A site where greasy side chains lie among acids and hydroxyl groups poses a chemical problem: a binder must cover the nonpolar surface while finding partners for the polar groups it shields from water. Our example is the bacterial endoribonuclease YbeY, faced by an 82-residue helical minibinder. All structures and binding effects here are computed estimates that only experiments could confirm.

Target sequence: MILEISNWSILKKAVSEASFTKGVLENILEKHFFEYNFSSLGIIFVSEQYIRDINSQYRGVDSVTDVLSFGLGTKPFMGEVYICPQYIKNKIHPDFLKEEIIRDVVHGVLHILGYDHKGEFSEKNIQDEMFVKQEDILHNILDEINNRSGKSRRKISKE

Starting binder: GIDLEEIFKEFEPELKSFSPEQIEMLRKVAEILAELLEGEEPDEELEEEVKEEYIKVLLSSNEDQRLVVRKVVLRTIIAANQ

This is the structural model for those sequences.
Amino acid sequence: MILEISNWSILKKAVSEASFTKGVLENILEKHFFEYNFSSLGIIFVSEQYIRDINSQYRGVDSVTDVLSFGLGTKPFMGEVYICPQYIKNKIHPDFLKEEIIRDVVHGVLHILGYDHKGEFSEKNIQDEMFVKQEDILHNILDEINNRSGKSRRKISKE
Amino acid sequence: GIDLEEIFKEFEPELKSFSPEQIEMLRKVAEILAELLEGEEPDEELEEEVKEEYIKVLLSSNEDQRLVVRKVVLRTIIAANQ
């Protein structure tokens, strides 16, 4: 599996106090998505204008959005998740920005996995199952980020 | 139809850092992808082939080039959806 984050500088512009590096995040995401059998998975951070342009061209909706995902086929999956951190930043309290960006990554990945069988997703309760899975994966990723990235260095310390 | 020559012309400035071999590999990915997406039925062989060729071009590319590769593939997907 090849997992890569692209345009890291766009993320860094939105998340001024990020406590983890691109390589650390790539490693954590690869670990948590390994079981889903991707051949390749790209996570691409983009500007508001870029994602607006893509949304217009692909969905016919001329508006900014937080995430767009594109997937190809069945196992092993080929997936690309486009995320606009600035749009998320405009909607979310700063304390939750990192969490919400990661939630959108997990959300985009699960949508790729969930749309590999056209017509098979009409079963009732599939959205609830995807949400539960999303939040479980998110929790595990955030825990690992906090353990690796020196979250304690960002806490308000008292001597 | 998908007009791959128009797409590659659109990316000509970004592709100038690519070797002729890299451009040929990327063109092969776009061609297989266009054939797969224009088909009326699922084609597992084309799907496997495009995934393999995509990995090959990504592995032959540096970080900046990989972003261009991803954008060309996305542009091909968008063109197929229209």

The binder's third helix lies against L72, M78 and the T74 to P76 loop of the target. Its fourth helix crosses the target's strands, past E4, E80, F70 and Y82, to reach a helix bearing Y50, I54, Q57 and Y58. Each trial alters the baseline, meaning the best design so far, and only an improvement replaces it.

Trial 1 is Y54W, in the third helix, and the variant is predicted to be a worse binder than the baseline. The tyrosine rests on target M78 and hydrogen bonds to target E80. Tryptophan keeps M78 but bonds to target S40 instead. A neutral hydroxyl may be a poor substitute for a carboxylate, and the binder also loses contacts at I55, I78 and N81.

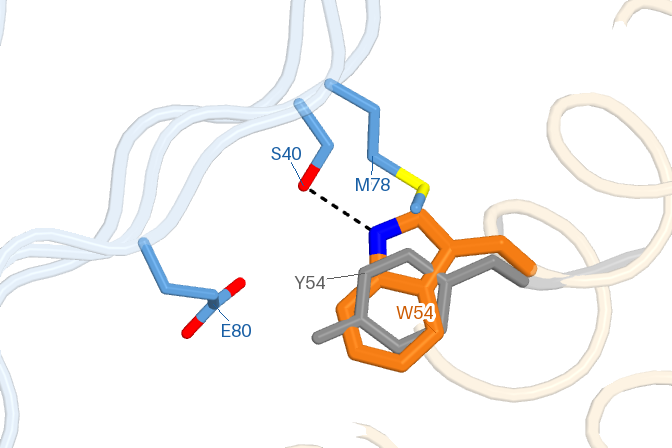
Y54W beside target S40, M78 and E80, with the old side chain gray, the new one orange and target residues blue. Each close-up shows one of several predicted models, with close polar atoms joined by dashes; the text goes by what most predictions agree on, which may be fewer bonds.

Trial 2 makes N81Y, at the end of the fourth helix, and predicted binding deteriorates. Asparagine touches target Y58 and hydrogen bonds to its backbone, whereas tyrosine only touches it. Farther away, binder K51 loses its bonds to the target loop, so the cost may not be purely local.

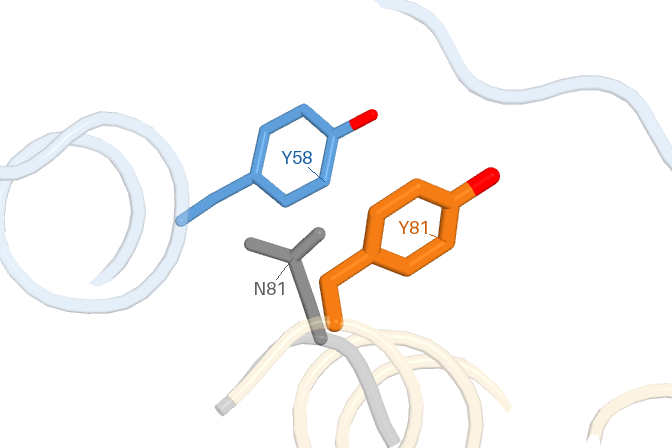
N81Y beside target Y58.

With L67F introduced in trial 3, the computed affinity falls sharply. This fourth-helix leucine only grazes target S6, N7 and I44, while phenylalanine presses against N7 and I44. Yet binder L36 leaves target L72, and K51 again loses its loop bonds. Perhaps the ring fits only by shifting the whole binder.

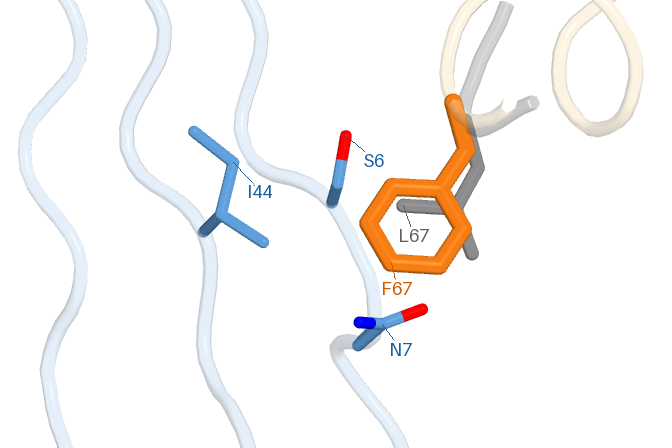
L67F beside target S6, N7 and I44.

Trial 4 combines L33F, R70G and R75E, and the predicted verdict is a large loss. The new F33, in the second helix, reaches target L72 and M78, while position 75 stays marginal. Glycine at 70 gives up the arginine's salt bridges to target E4 and E80, and tends to weaken a helix too. It is the likeliest culprit, though simultaneous substitutions prevent a firm assignment.

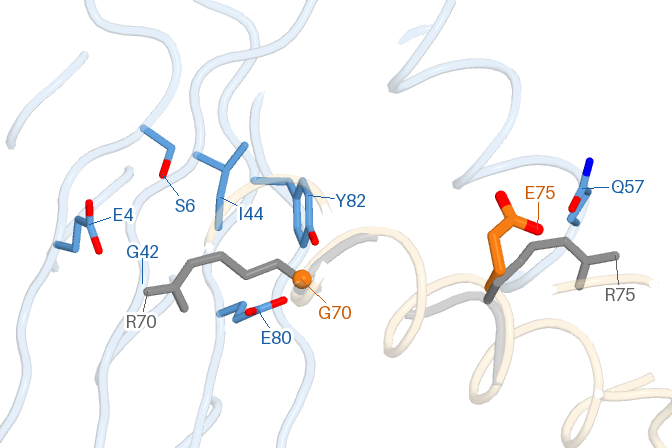
R70G and R75E with target E4, I44, Q57 and E80.

In trial 5, K51T, L67T and R75H together are expected to make binding much weaker. The long lysine lies along target L72 and M78 and bonds to the backbone of T74 and P76. Threonine touches P76 and M78 but makes no such bonds, presumably for lack of reach. Binder T67 contributes little contact, and a new hydrogen bond from H75 to target Y50 does not rescue the set.

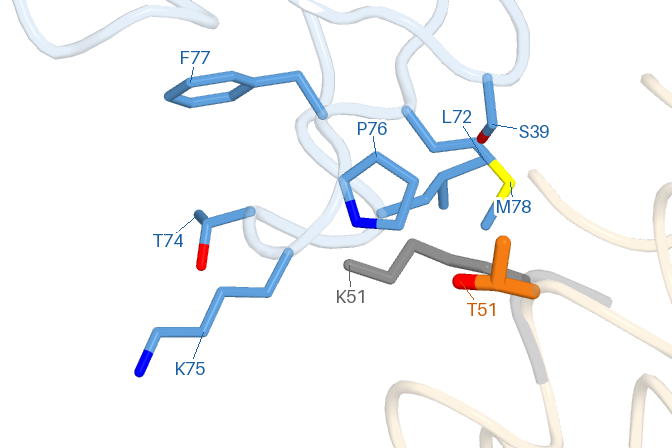
K51T beside target L72, T74, P76 and M78.

As for I55K, I78Y and N81Q in trial 6, the binder is modelled as binding worse. Lysine at 55 largely abandons target I2 and S40. Tyrosine at 78 keeps target Q57 and Y58 but loses I54, and glutamine at 81 finds no stable partner. Each sheds contact, so the blame may be shared.

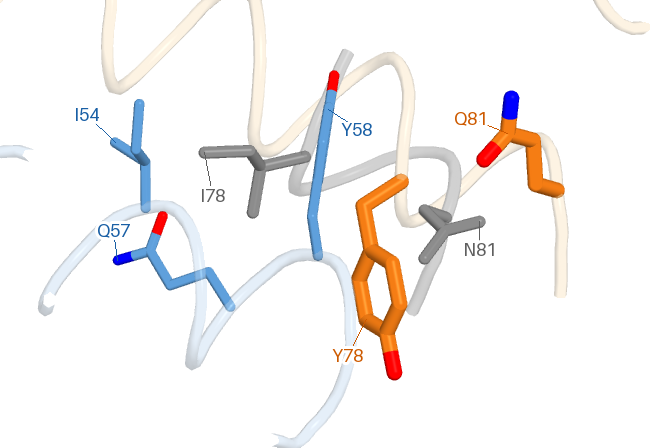
I78Y and N81Q with target I54, Q57 and Y58.

Trial 7 tests I78M alone, and this variant is predicted to be a far worse binder. Isoleucine nestles among target I54, Q57 and Y58, and methionine loses Y58. Both are hydrophobic, so shape probably matters: a compact, branched side chain may fill this corner better than a flexible, linear one.

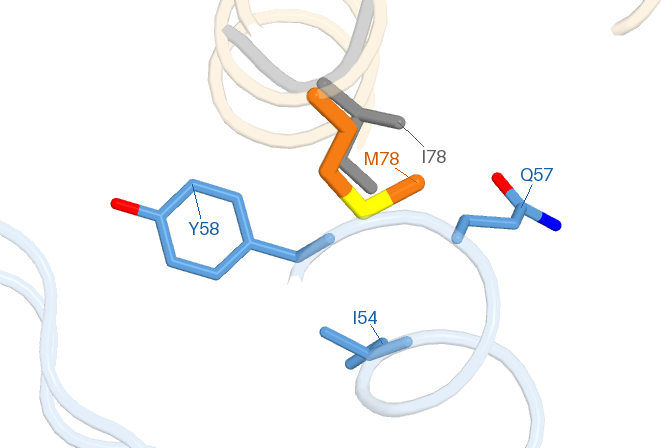
I78M beside target I54, Q57 and Y58.

Trial 8 brings V73Y, L74I and I78L, all in the fourth helix, and computed binding deteriorates greatly. Tyrosine at 73 adds contact with target M78 and E80, isoleucine at 74 trades target I54 for E80, and leucine at 78 keeps the old partners. These local changes explain little, but binder L36, E47 and K71 all lose interactions, which suggests a displaced fit.

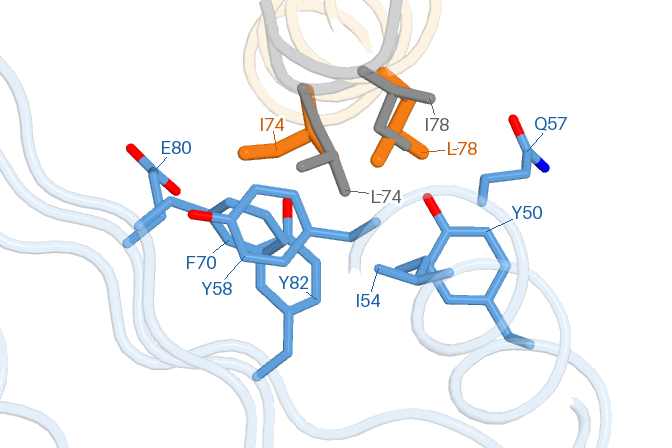
L74I and I78L with target I54, Y58, F70, E80 and Y82.

With E47D, K51H and L67F in trial 9, predicted affinity drops steeply. Glutamate at 47 leans on target L72 and bonds to the T74 backbone, while the shorter aspartate merely brushes the loop. Histidine at 51 retains the bond to target P76 but not to T74. Since L67F is costly by itself, we cannot say what these shorter side chains cost.

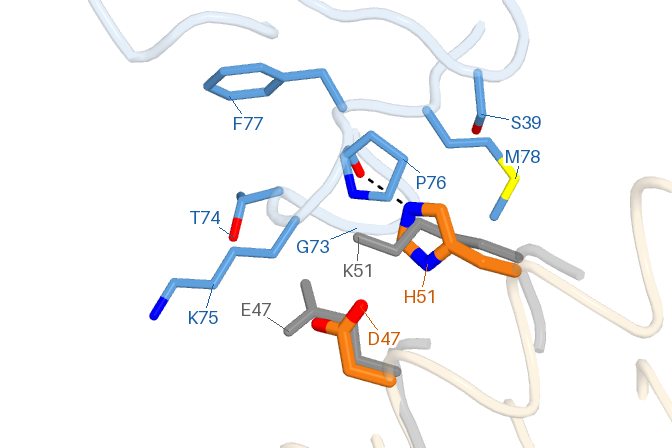
K51H and E47D with target G73, T74, P76 and M78.

Trial 10 tries E47Y, L74W and I78V, and the computed verdict is a heavy loss. No reliable bound arrangement emerges, so there are no new contacts to read. Tryptophan may be too bulky for the space leucine occupies among target I54, F70 and Y82, but that is conjecture.

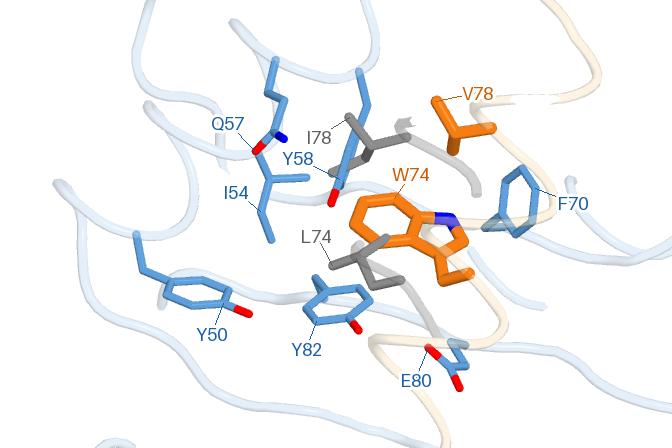
L74W and I78V with target I54, Y58, F70 and Y82.

For trial 11, E47A, R66Y and L67Y are expected to weaken binding greatly. Again the placement of the binder is uncertain. Chemically, alanine cannot make the glutamate's bond to the target loop, and tyrosine cannot replace the salt bridge from R66 to target E4. Position 67 also receives another ring.

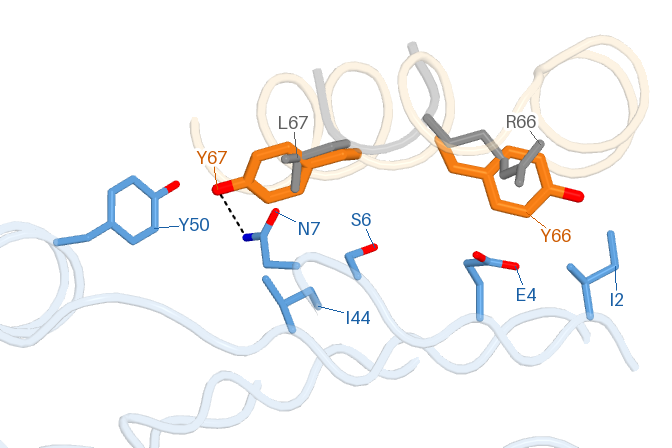
L67Y and R66Y with target E4, S6, N7 and I44.

As for L59I in trial 12, the binder is predicted to bind about as well as before. Either isomer, in the third helix, lies against target I2, so this contact seems indifferent to where the side chain branches. The baseline keeps leucine.

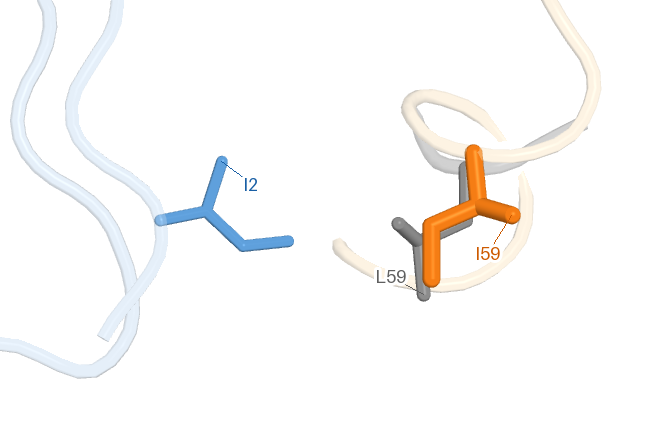
L59I beside target I2.

Trial 13 joins Y54F, R70E and K71S, giving a variant computed to be a far worse binder. Its position on the target is unresolved, so we reason from the baseline. Phenylalanine lacks the hydroxyl that bonds to target E80, serine shortens the side chain resting on target Y50, and glutamate puts negative charge beside target E4 and E80. Repulsion is a plausible cause, although it is not tested alone.

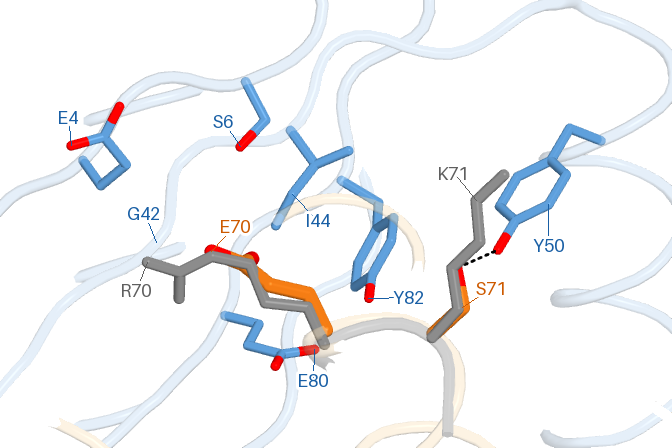
R70E and K71S with target E4, Y50 and E80.

Trial 14 makes L74V, and predicted binding improves over the baseline. Valine gives up target I54, keeps F70 and Y82, and adds E80. Elsewhere, binder L67 settles against target I44, I78 reaches F70, and Q82 bonds to the Q57 backbone. A smaller side chain may let the helix sit closer. Isoleucine touches the same target residues in trial 8, but is larger and comes with other substitutions. The V74 design becomes the baseline.

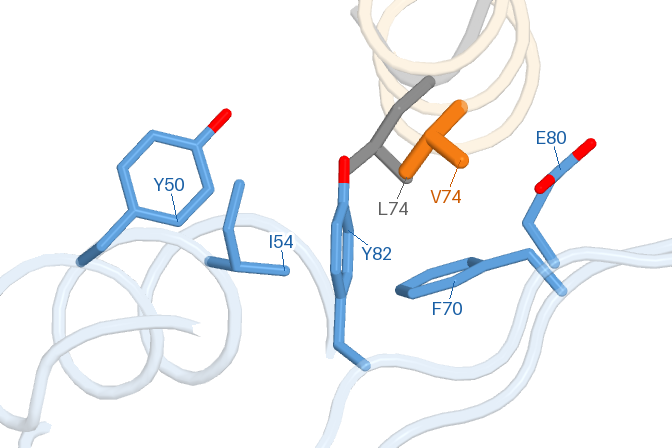
L74V beside target I54, F70, E80 and Y82.

With E63R introduced in trial 15, computed affinity holds steady. This fourth-helix glutamate forms a salt bridge with target K22 but sits near the like-charged target E4. Arginine removes both the attraction and the repulsion, and itself lies near K22. The effects may roughly cancel, and E63 stays.

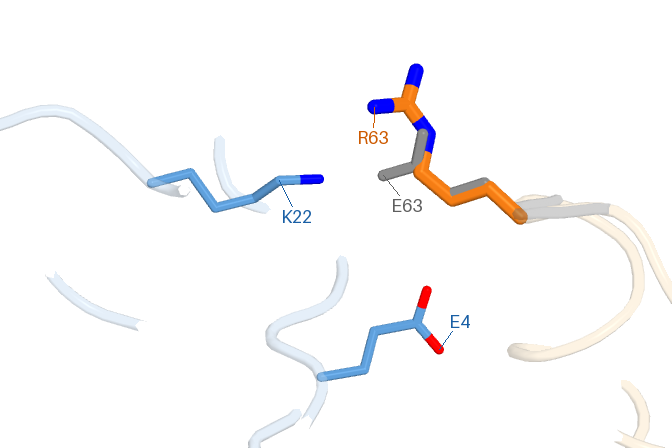
E63R beside target E4 and K22.

Trial 16 combines V74T, I77M and N81H, and the predicted verdict is a gain. Threonine is about valine's size and keeps target F70 and Y82, while its hydroxyl bonds to Y82. Methionine at 77 extends beyond target F70 to G71 and L72. Histidine at 81 bonds to the target Y58 backbone, which asparagine no longer does in the V74 baseline. Any of these could help, and all three enter the baseline together.

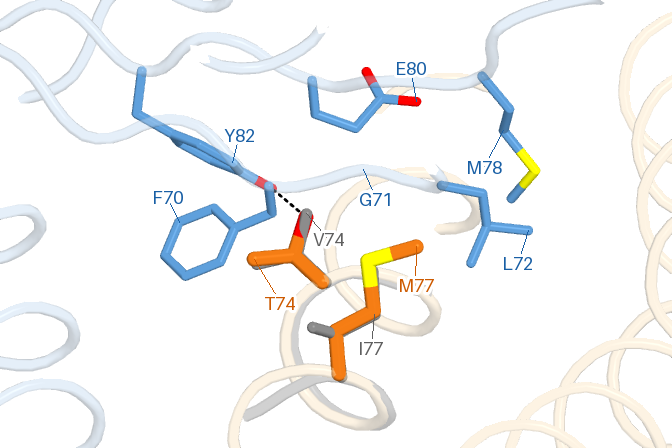
V74T and I77M with target F70, G71, L72 and Y82.

In trial 17, K71N is expected to leave binding essentially unchanged. Lysine rests against target Y50, whereas asparagine hydrogen bonds to target Y82. The exchange appears even, and the baseline keeps K71.

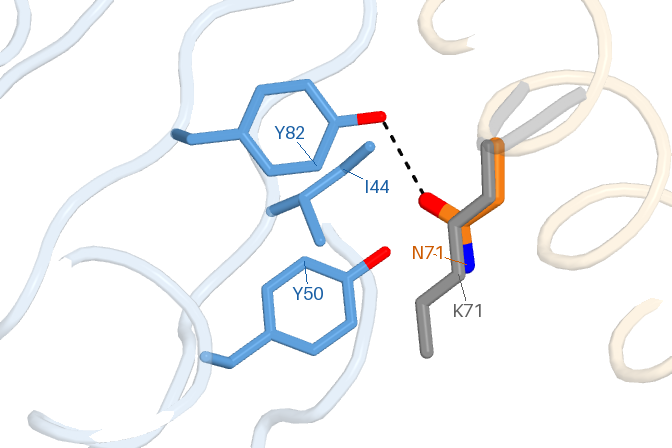
K71N beside target Y50 and Y82.

The best design overall is therefore that of trial 16, which differs from the start by L74T, I77M and N81H. It is predicted to bind far better than the starting design, with a confidently modelled interface.

Final binder: GIDLEEIFKEFEPELKSFSPEQIEMLRKVAEILAELLEGEEPDEELEEEVKEEYIKVLLSSNEDQRLVVRKVVTRTMIAAHQ

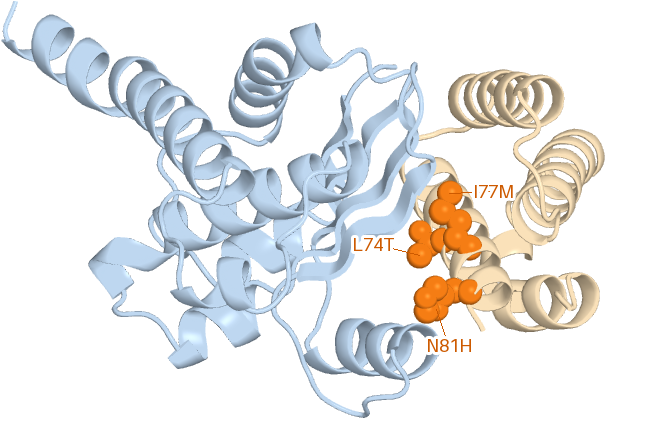
The final complex, with the target pale blue, the binder pale orange and side chains that differ from the start as orange spheres.

What does this target want? The predictions favor a fourth helix with a small, branched residue at binder position 74, valine or threonine, against target F70 and Y82, and isoleucine at 78 against target I54, Q57 and Y58. They favor methionine at 77 for reach and histidine at 81 for a backbone bond, though only as a set with T74.

The preferred designs also keep binder R66 and R70 facing the target's acids, the Y54 hydroxyl on target E80, and long polar side chains at 47 and 51 along the target loop, with L33 and L36 covering target L72. Much of that evidence comes from grouped substitutions. Binder positions 59, 63 and 71 tolerate the alternatives tried. The predictions argue against aromatic rings at 67, tryptophan at 54, tyrosine at 81, methionine at 78 and, less directly, losing the positive charge at 70. Added bulk that wins a local contact repeatedly coincides with lost contacts elsewhere, so judge each side chain by the fit of the whole interface.